Nanobody variants against DivIVA from Candidatus Rokubacteria

The target was the cell division protein DivIVA from an unclassified Candidatus Rokubacteria organism, or possibly one domain of it.

Target sequence: MADRYFNPADVEALIPELTAVMERIRDARRDVMAVEERMKTEQQRITMAGGAAFDRDAWRADQERRERLIERMRTGLEAITRLGGVTKDLDLGLVDFPHMREGREVNLCWKFGEKAIGYWHGLDEGYAGRKPL

Starting nanobody: EVQLVESGGGLVQPGGSLTLSCAASGFEFPLSYVAWYRQAPGKKRELVAFININRRTFYMDSVKGRFTISRDNAKNSVYLQMNSLRAEDTAVYYCAAKDLLALSDSWGQGTLVTVSS

The predicted pose of the binder on its target:
């Protein structure tokens, strides 16, 4: 059971902040994945070279950057939680908010880029099952 | 390699208790939502409980007040404390995680809980 329930207007008032926070989370995630791919590629190169070309300082710098970016994601996800949202997916940028509809607990569904709250879905459903308000 | 390994299932009498554990590896566990699902014979798999990155929880109505989900990010583990068990709680219980970094879903193999006299 949710700590509180939102109506569409409550969530619509949050959209500017949701959009800014979600953008920062998604940018940080993209950058984590790029760092991880760089580190994976470098590890394979070093292995094929028998270890002789290992740059320890560069590797450590990548590890530290990865950690900072993950912390940025965590902080952004916490900010969405403090707004009352539950982040469901970062590809589509999905955030659900608890809502009471005709005596039933449901989710208001926001997708990154939407300028209004126009959809809901049941607690056992997701984006694909969302319905217009 | 992403792995979720459940443990703690078994046979228990009605009114008894079990603690299920789910040990995770191979991903950034603190950036994950974790849930327990169950599937009884002949029934669809159903969400029992979940816990988000900030330890906010959800429970299906039939288990509220009896089950408690918790997480320990230092041990990469999630627990389901099940109290006041009933025959209808008999099912295979699955741990599932949504990794918000990789945007992938992972499932454990399941652990059987049987509630019988």
């Amino acid at each position: 059971m949710a700590d509180r329930y939102f109506n569409p207007a409550d969530v619509e008032a949050l959209i500017p902040e949701l959009t800014a926070v979600m953008e920062r989370i998604r940018d940080a995630r993209r950058d984590v994945m790029a760092v991880e791919e760089r580190m994976k590629t470098e590890q394979q190169r070093i292995t094929m070279a028998g270890g002789a070309a290992f740059d320890r300082d560069a590797w450590r710098a990548d590890q530290e950057r990865r950690e900072r970016l993950i912390e940025r994601m965590r902080t952004g996800l916490e900010a969405i939680t403090r707004l009352g949202g539950v982040t469901k997916d970062l590809d589509l940028g999905l955030v659900d908010f608890p809502h009471m509809r005709e005596g039933r607990e449901v989710n208001l569904c926001w997708k990154f880029g939407e300028k209004a709250i126009g959809y809901w879905h049941g607690l056992d459903e997701g984006y694909a099952g969302r319905k217009p308000l | 390699e992403v792995q979720l390994v459940e443990s703690g299932g078994g046979l228990v009498q009605p009114g008894g208790s079990l603690t299920l554990s789910c040990a995770a590896s191979g991903f950034e566990f603190p950036l994950s939502y974790v849930a327990w699902y169950r599937q009884a014979p002949g029934k669809k798999r159903e969400l029992v409980a979940f816990i988000n990155i900030n330890r906010r929880t959800f429970y299906m109505d039939s288990v509220k007040g009896r089950f408690t989900i918790s997480r320990d990010n230092a041990k990469n583990s999630v627990y389901l404390q099940m109290n006041s068990l009933r025959a209808e709680d008999t099912a295979v219980y699955y741990c599932a995680a949504k990794d918000l970094l990789a945007l992938s879903d992972s499932w454990g193999q399941g652990t059987l809980v049987t509630v019988s006299s």

The site spanned target helices carrying Arg29 to Glu36 and Arg66 to Thr81, a strand from Val86 to Asp89, and a loop at Leu90 and Asp91. It mixed charged groups with nonpolar side chains such as Ile70, Met73 and Leu77. Numbering is sequential along each chain and follows no antibody scheme. All structures and binding effects were computed rather than measured, and may not hold in an experiment.

The first variant combined Leu31Ile in CDR1, Phe50Leu in CDR2 and Leu101Phe in CDR3, and was predicted to be deleterious relative to the starting nanobody. Binder Leu31 had rested against target Ile70, Met73 and Arg74, and Leu101 against target Val32 and Met73, while Phe50 only grazed target Lys88. Reshaping either leucine may have spoiled the fit, but no reliable model showed how.

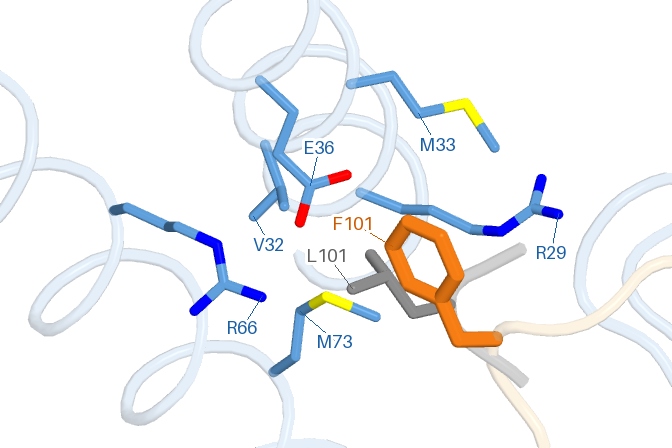
Binder Leu101Phe near target Arg29, Val32 and Met73, with the old side chain gray, the new one orange and target residues blue. Dashes in these pictures mark polar contacts in a single prediction; some don't hold up in repeat predictions, and the text doesn't count them.

Pairing Leu31Ile with Ala102Asp in CDR3 was expected to reduce affinity sharply. Binder Ala102 had lightly touched target Arg29, so an aspartate might have found a charge partner there. The complex could not be modelled with confidence, however, and either the added charge or isoleucine's branching near the backbone could have been responsible.

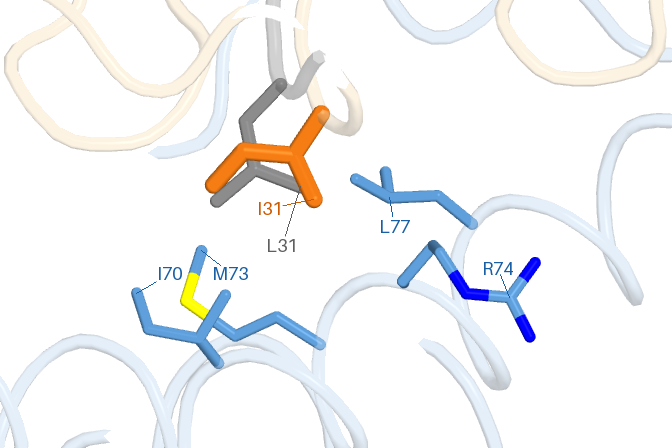
Binder Leu31Ile beside target Ile70, Met73, Arg74 and Leu77.

Leu103Met, alone in CDR3, was predicted to be strongly beneficial and gave the best design so far. The leucine had contacted target Arg29, Leu90 and Asp91, whereas methionine lay along Asp89, Leu90 and Asp91. Its flexible, unbranched chain probably followed this junction of strand and loop more closely. Met103 was carried forward.

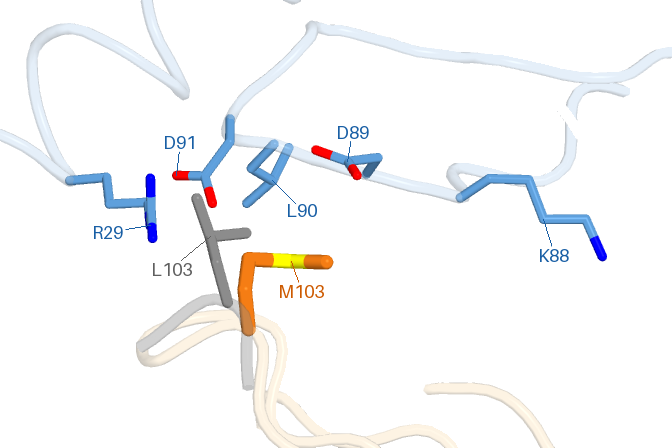
Binder Leu103Met with target Arg29, Asp89, Leu90 and Asp91.

On that background, Ile53Trp and Asn54Phe in CDR2, together with Met103Phe, were expected to reduce affinity greatly. Binder Ile53 had touched target Leu77 and Glu78, and Asn54 had hydrogen bonded to target Thr81 and the Glu78 backbone. Phenylalanine cannot supply those bonds, and three aromatic side chains may have crowded the site, although their placement was uncertain.

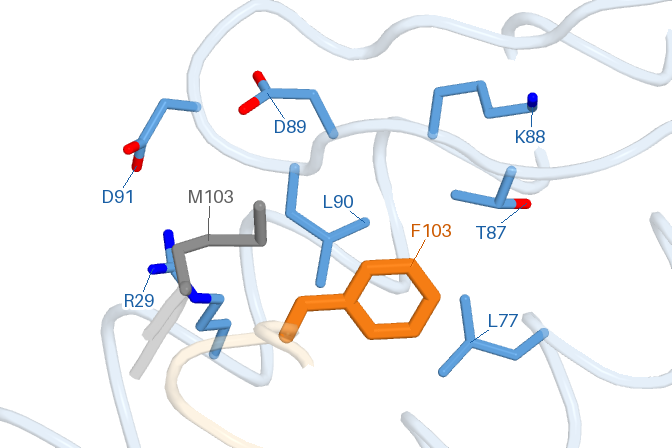
Binder Met103Phe near target Arg29, Leu77 and Thr87 to Asp91.

Asn54Thr was predicted to be neutral and was not kept. Threonine stayed against target Glu78 and Thr81 without the asparagine's hydrogen bonds, and binder Glu28 lost its packing against target Arg66. Those hydrogen bonds apparently added little, as is common where water can compete for the same groups.

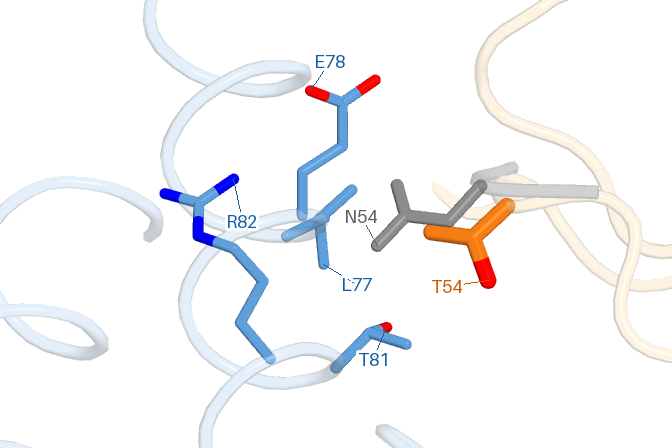
Binder Asn54Thr beside target Glu78 and Thr81.

A reduction in affinity was expected for Glu28Thr in CDR1. The glutamate had formed a salt bridge with target Arg66 and lain against Arg66 and Ile70, both of which the shorter, uncharged threonine scarcely reached. Losing that charge and reach seemed to outweigh new packing between binder Leu101 and target Arg29.

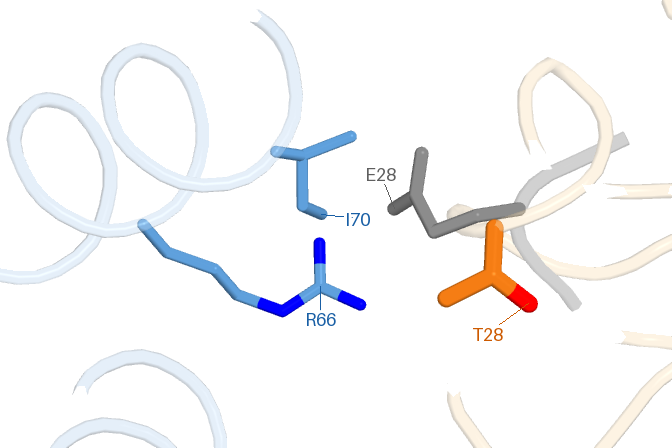
Binder Glu28Thr with target Arg66 and Ile70.

Glu28Thr combined with Met103Ala was also predicted to be deleterious. The salt bridge to target Arg66 disappeared again, and alanine gave up methionine's contact along target Asp89 to Asp91, merely brushing Arg29 and Asp91. Since Glu28Thr was unfavorable by itself, the alanine's share of the cost was unclear.

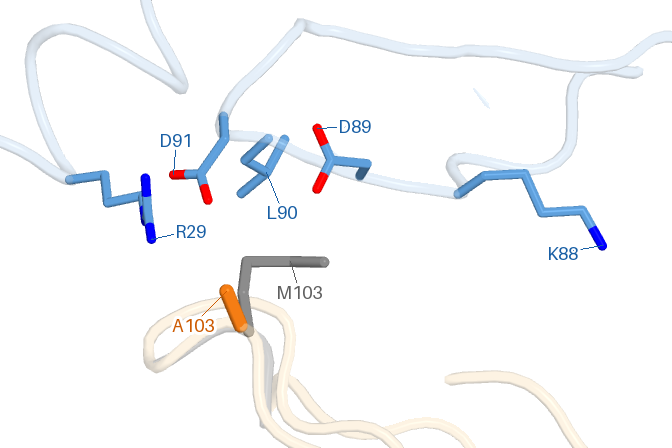
Binder Met103Ala near target Arg29, Asp89, Leu90 and Asp91.

The next variant joined Glu28Thr to Phe58Gln in CDR2 and Leu100Pro in CDR3, and was predicted to be strongly deleterious. Binder Phe58 had contacted target Met1, and Leu100 had sat against target Leu77. No dependable structure emerged. Beyond the lost glutamate, proline may have distorted CDR3 by restricting its backbone.

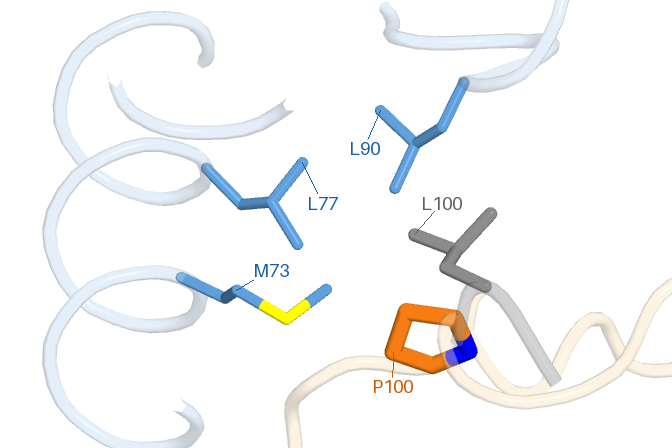
Binder Leu100Pro with target Met73, Leu77 and Leu90.

Phe58Tyr with Leu100Val was expected to reduce affinity steeply, despite the conservative chemistry. Tyrosine added a hydroxyl to the ring that had met target Met1, and valine may have been too short to reach target Leu77 as leucine had. Without a trustworthy model, neither explanation could be singled out.

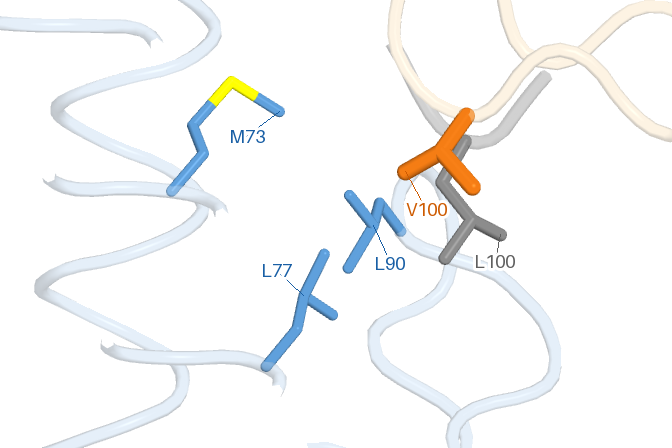
Binder Leu100Val near target Met73, Leu77 and Leu90.

For Asn54Lys with Met103Phe, the predicted effect was strongly deleterious. A long, positive side chain replaced the small one beside target Glu78 and Thr81, and a rigid ring replaced the methionine along target Asp89 to Asp91. The new contacts were unresolved. Both variants containing Met103Phe fared badly, but both also enlarged binder position 54.

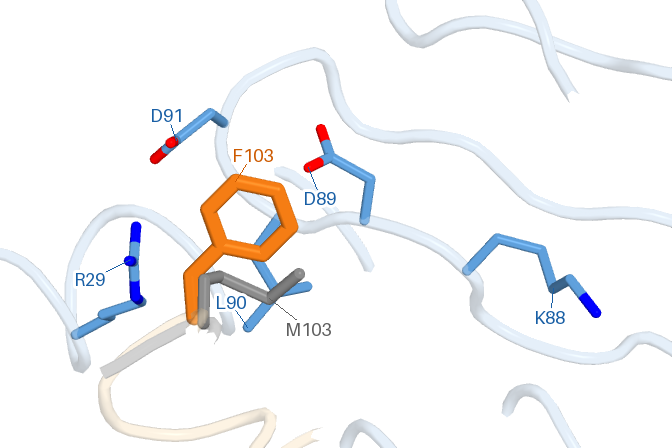
Binder Met103Phe beside target Arg29 and Lys88 to Asp91.

Arg56Tyr in CDR2 was expected to leave affinity essentially unchanged and was set aside. Tyrosine leaned on target Thr81 as arginine had, and binder Leu100 gained a backbone hydrogen bond to target Arg29. The positive charge at binder position 56 therefore seemed dispensable.

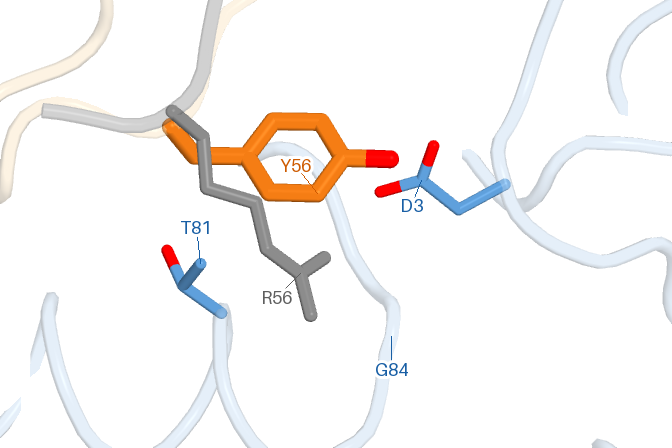
Binder Arg56Tyr with target Asp3, Thr81 and Gly84.

Leu31Asn with Leu100Phe was predicted to be highly deleterious. Asparagine abandoned the leucine's contacts with target Ile70, Met73 and Arg74 and touched Leu77 instead. Binder Phe100 reached target Leu77, Thr87 and Leu90, and its backbone bonded to Arg29. However, binder Tyr33 lost its hydrogen bond to the target Thr87 backbone, and Glu28 its packing against target Arg66. The wider contacts at one position apparently could not repay the losses elsewhere.

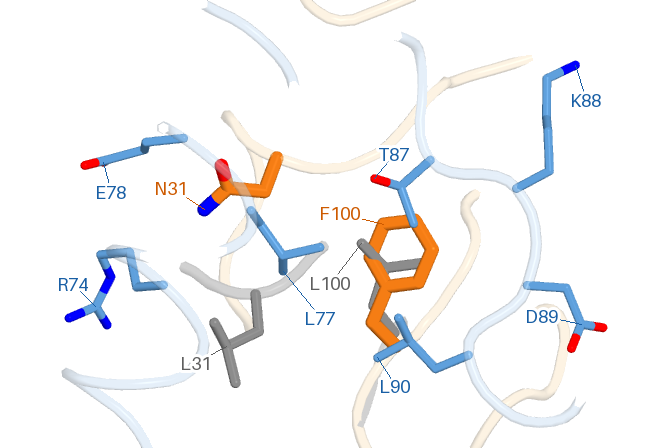
Binder Leu100Phe and Leu31Asn among target Arg74, Leu77, Thr87 and Leu90.

Together, Arg56His and Leu101Tyr were expected to reduce affinity. Histidine hardly reached target Thr81. Tyrosine retained the leucine's backbone hydrogen bond to target Arg29 and its contacts with Val32 and Met73, adding packing against Arg29, Met33 and Glu36 and a hydrogen bond to Glu36. Although binder Glu28 lost packing against target Arg66, the contacts did not readily explain the result.

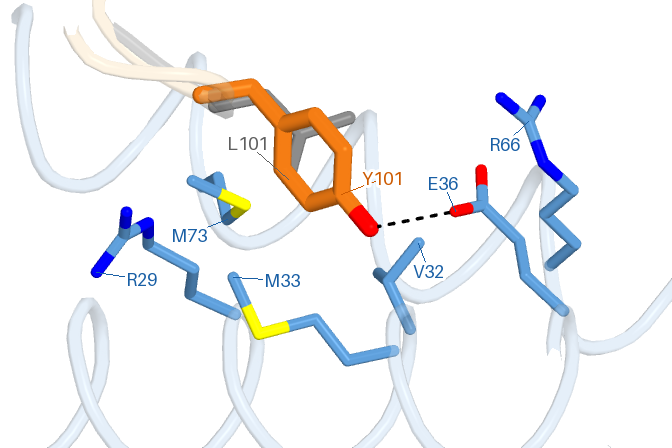
Binder Leu101Tyr with target Arg29, Val32, Met33, Glu36 and Met73.

Pro30Ser in CDR1 with Arg56Ser was predicted to be beneficial, and both were carried into the best design so far. Proline had made no consistent contact, while binder Ser30 grazed target Ile70 and Arg74. Binder Ser56 kept only a faint touch on target Thr81, and Glu28 lost packing against target Arg66. The contacts offered little explanation, though the loops may have settled more comfortably.

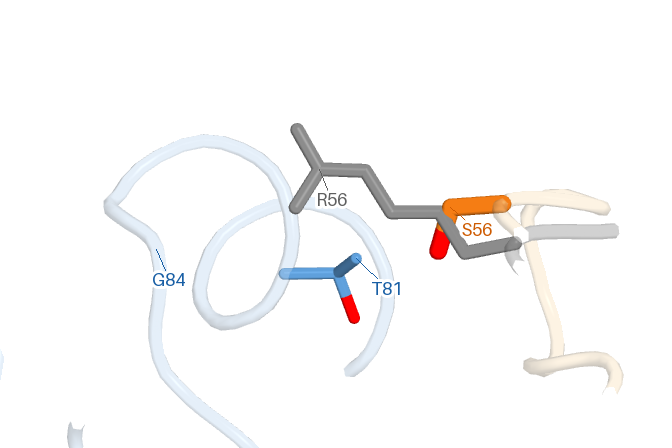
Binder Arg56Ser near target Thr81 and Gly84.

The adjacent CDR2 mutations Ile53Leu, Asn54Thr and Arg55Gly were expected to enhance affinity further, and all joined the best design so far. Binder Leu53 kept the contact with target Leu77 and added Arg74, while Thr54 stayed against target Glu78 and Thr81. Neither residue at binder position 55 engaged the target consistently, and Phe58 left target Met1. Leucine's added contact or glycine's backbone freedom may have helped, but neither was tested alone.

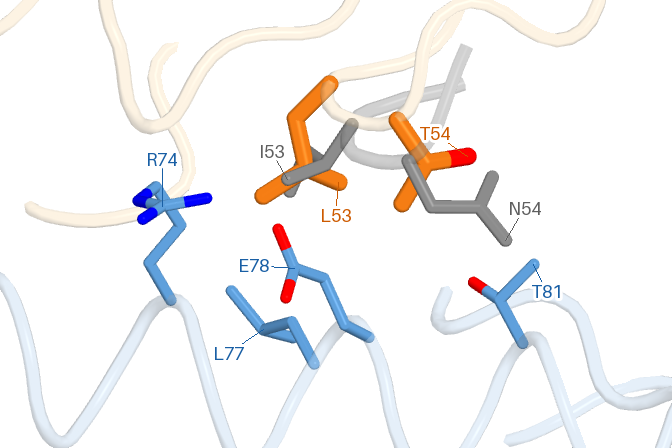
Binder Ile53Leu and Asn54Thr beside target Arg74, Leu77, Glu78 and Thr81.

Against this design, Leu31Tyr with Leu100Trp was predicted to be severely deleterious. The two leucines had covered target Ile70, Met73, Arg74 and Leu77 along one helix face. Large rings may not have fitted there, but the modelled complex was too uncertain to confirm it.

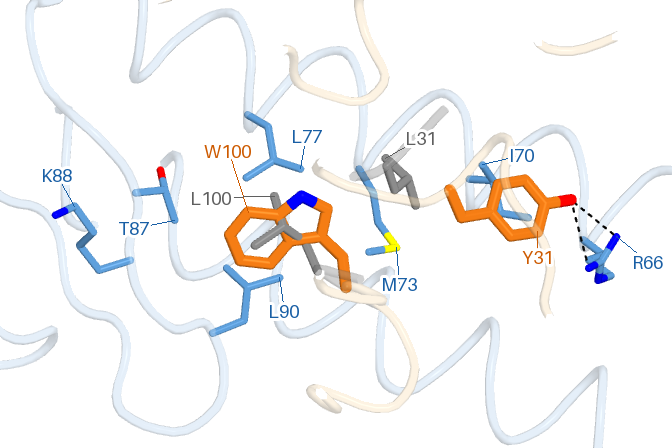
Binder Leu100Trp and Leu31Tyr among target Ile70, Met73, Leu77 and Leu90.

Leu100His alone was expected to reduce affinity markedly. Histidine kept the leucine's contact with target Leu77, added Leu90 and hydrogen bonded to the Thr87 backbone, while binder Tyr33 gained contact with target Val86. Burying a polar ring among nonpolar side chains may have cost more than these additions returned.

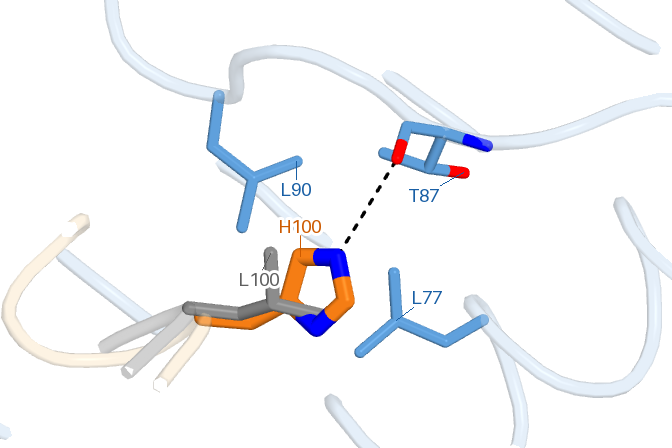
Binder Leu100His with target Leu77, Thr87 and Leu90.

By itself, Leu31Asn was predicted to be strongly deleterious. Asparagine lost the contact with target Met73 and only skimmed Ile70 and Arg74. Binder Glu28 also came away from target Ile70, Leu53 came away from target Arg74, and Tyr33 lost its bond to the target Thr87 backbone. The leucine thus appeared both to cover a nonpolar patch and to help seat its neighbors.

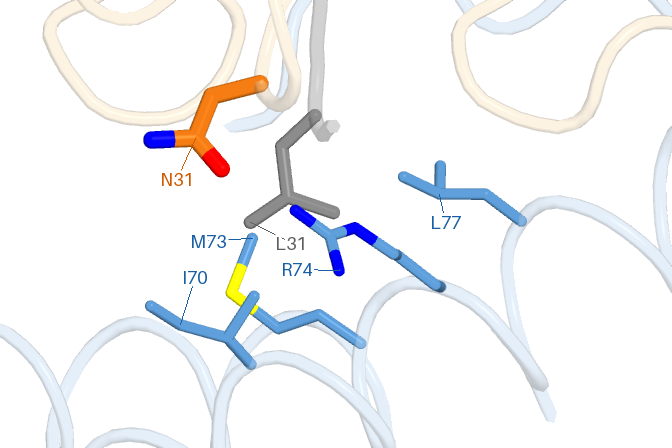
Binder Leu31Asn beside target Ile70, Met73, Arg74 and Leu77.

The best design overall carried Pro30Ser, Ile53Leu, Asn54Thr, Arg55Gly, Arg56Ser and Leu103Met. Its interface was modelled with confidence, and these mutations were expected to enhance affinity greatly over the start.

Final nanobody: EVQLVESGGGLVQPGGSLTLSCAASGFEFSLSYVAWYRQAPGKKRELVAFINLTGSTFYMDSVKGRFTISRDNAKNSVYLQMNSLRAEDTAVYYCAAKDLLAMSDSWGQGTLVTVSS

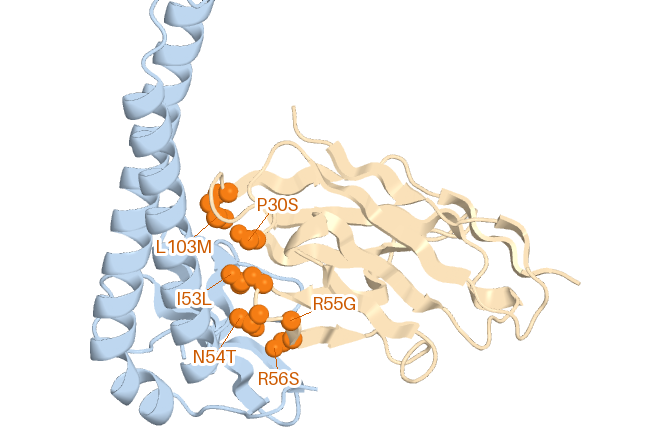
The final complex, with the target pale blue, the binder pale orange and side chains that differ from the start as orange spheres.

The predictions favored a binder with leucines at 31, 100 and 101 against the target's helical surface of Val32, Ile70, Met73 and Leu77. They also favored a flexible methionine at binder position 103 along target Asp89 to Asp91, the only gain traced to a single mutation. Polar anchors came from binder Glu28 to target Arg66, binder Tyr33 to the target Thr87 backbone, and the binder Leu101 backbone to target Arg29. Binder position 54 accepted asparagine or threonine, while leucine at 53 and small residues at 30, 55 and 56 were favored in combinations.

The predictions argued against trading the binder's Glu28 for a short, neutral residue or placing polar side chains at 31 or 100. Every variant that replaced Leu31, Leu100 or Leu101, or put an aromatic ring at 53, 54 or 103, fared worse, although most carried several mutations. Extra contacts and hydrogen bonds alone were a poor guide to predicted affinity at this site.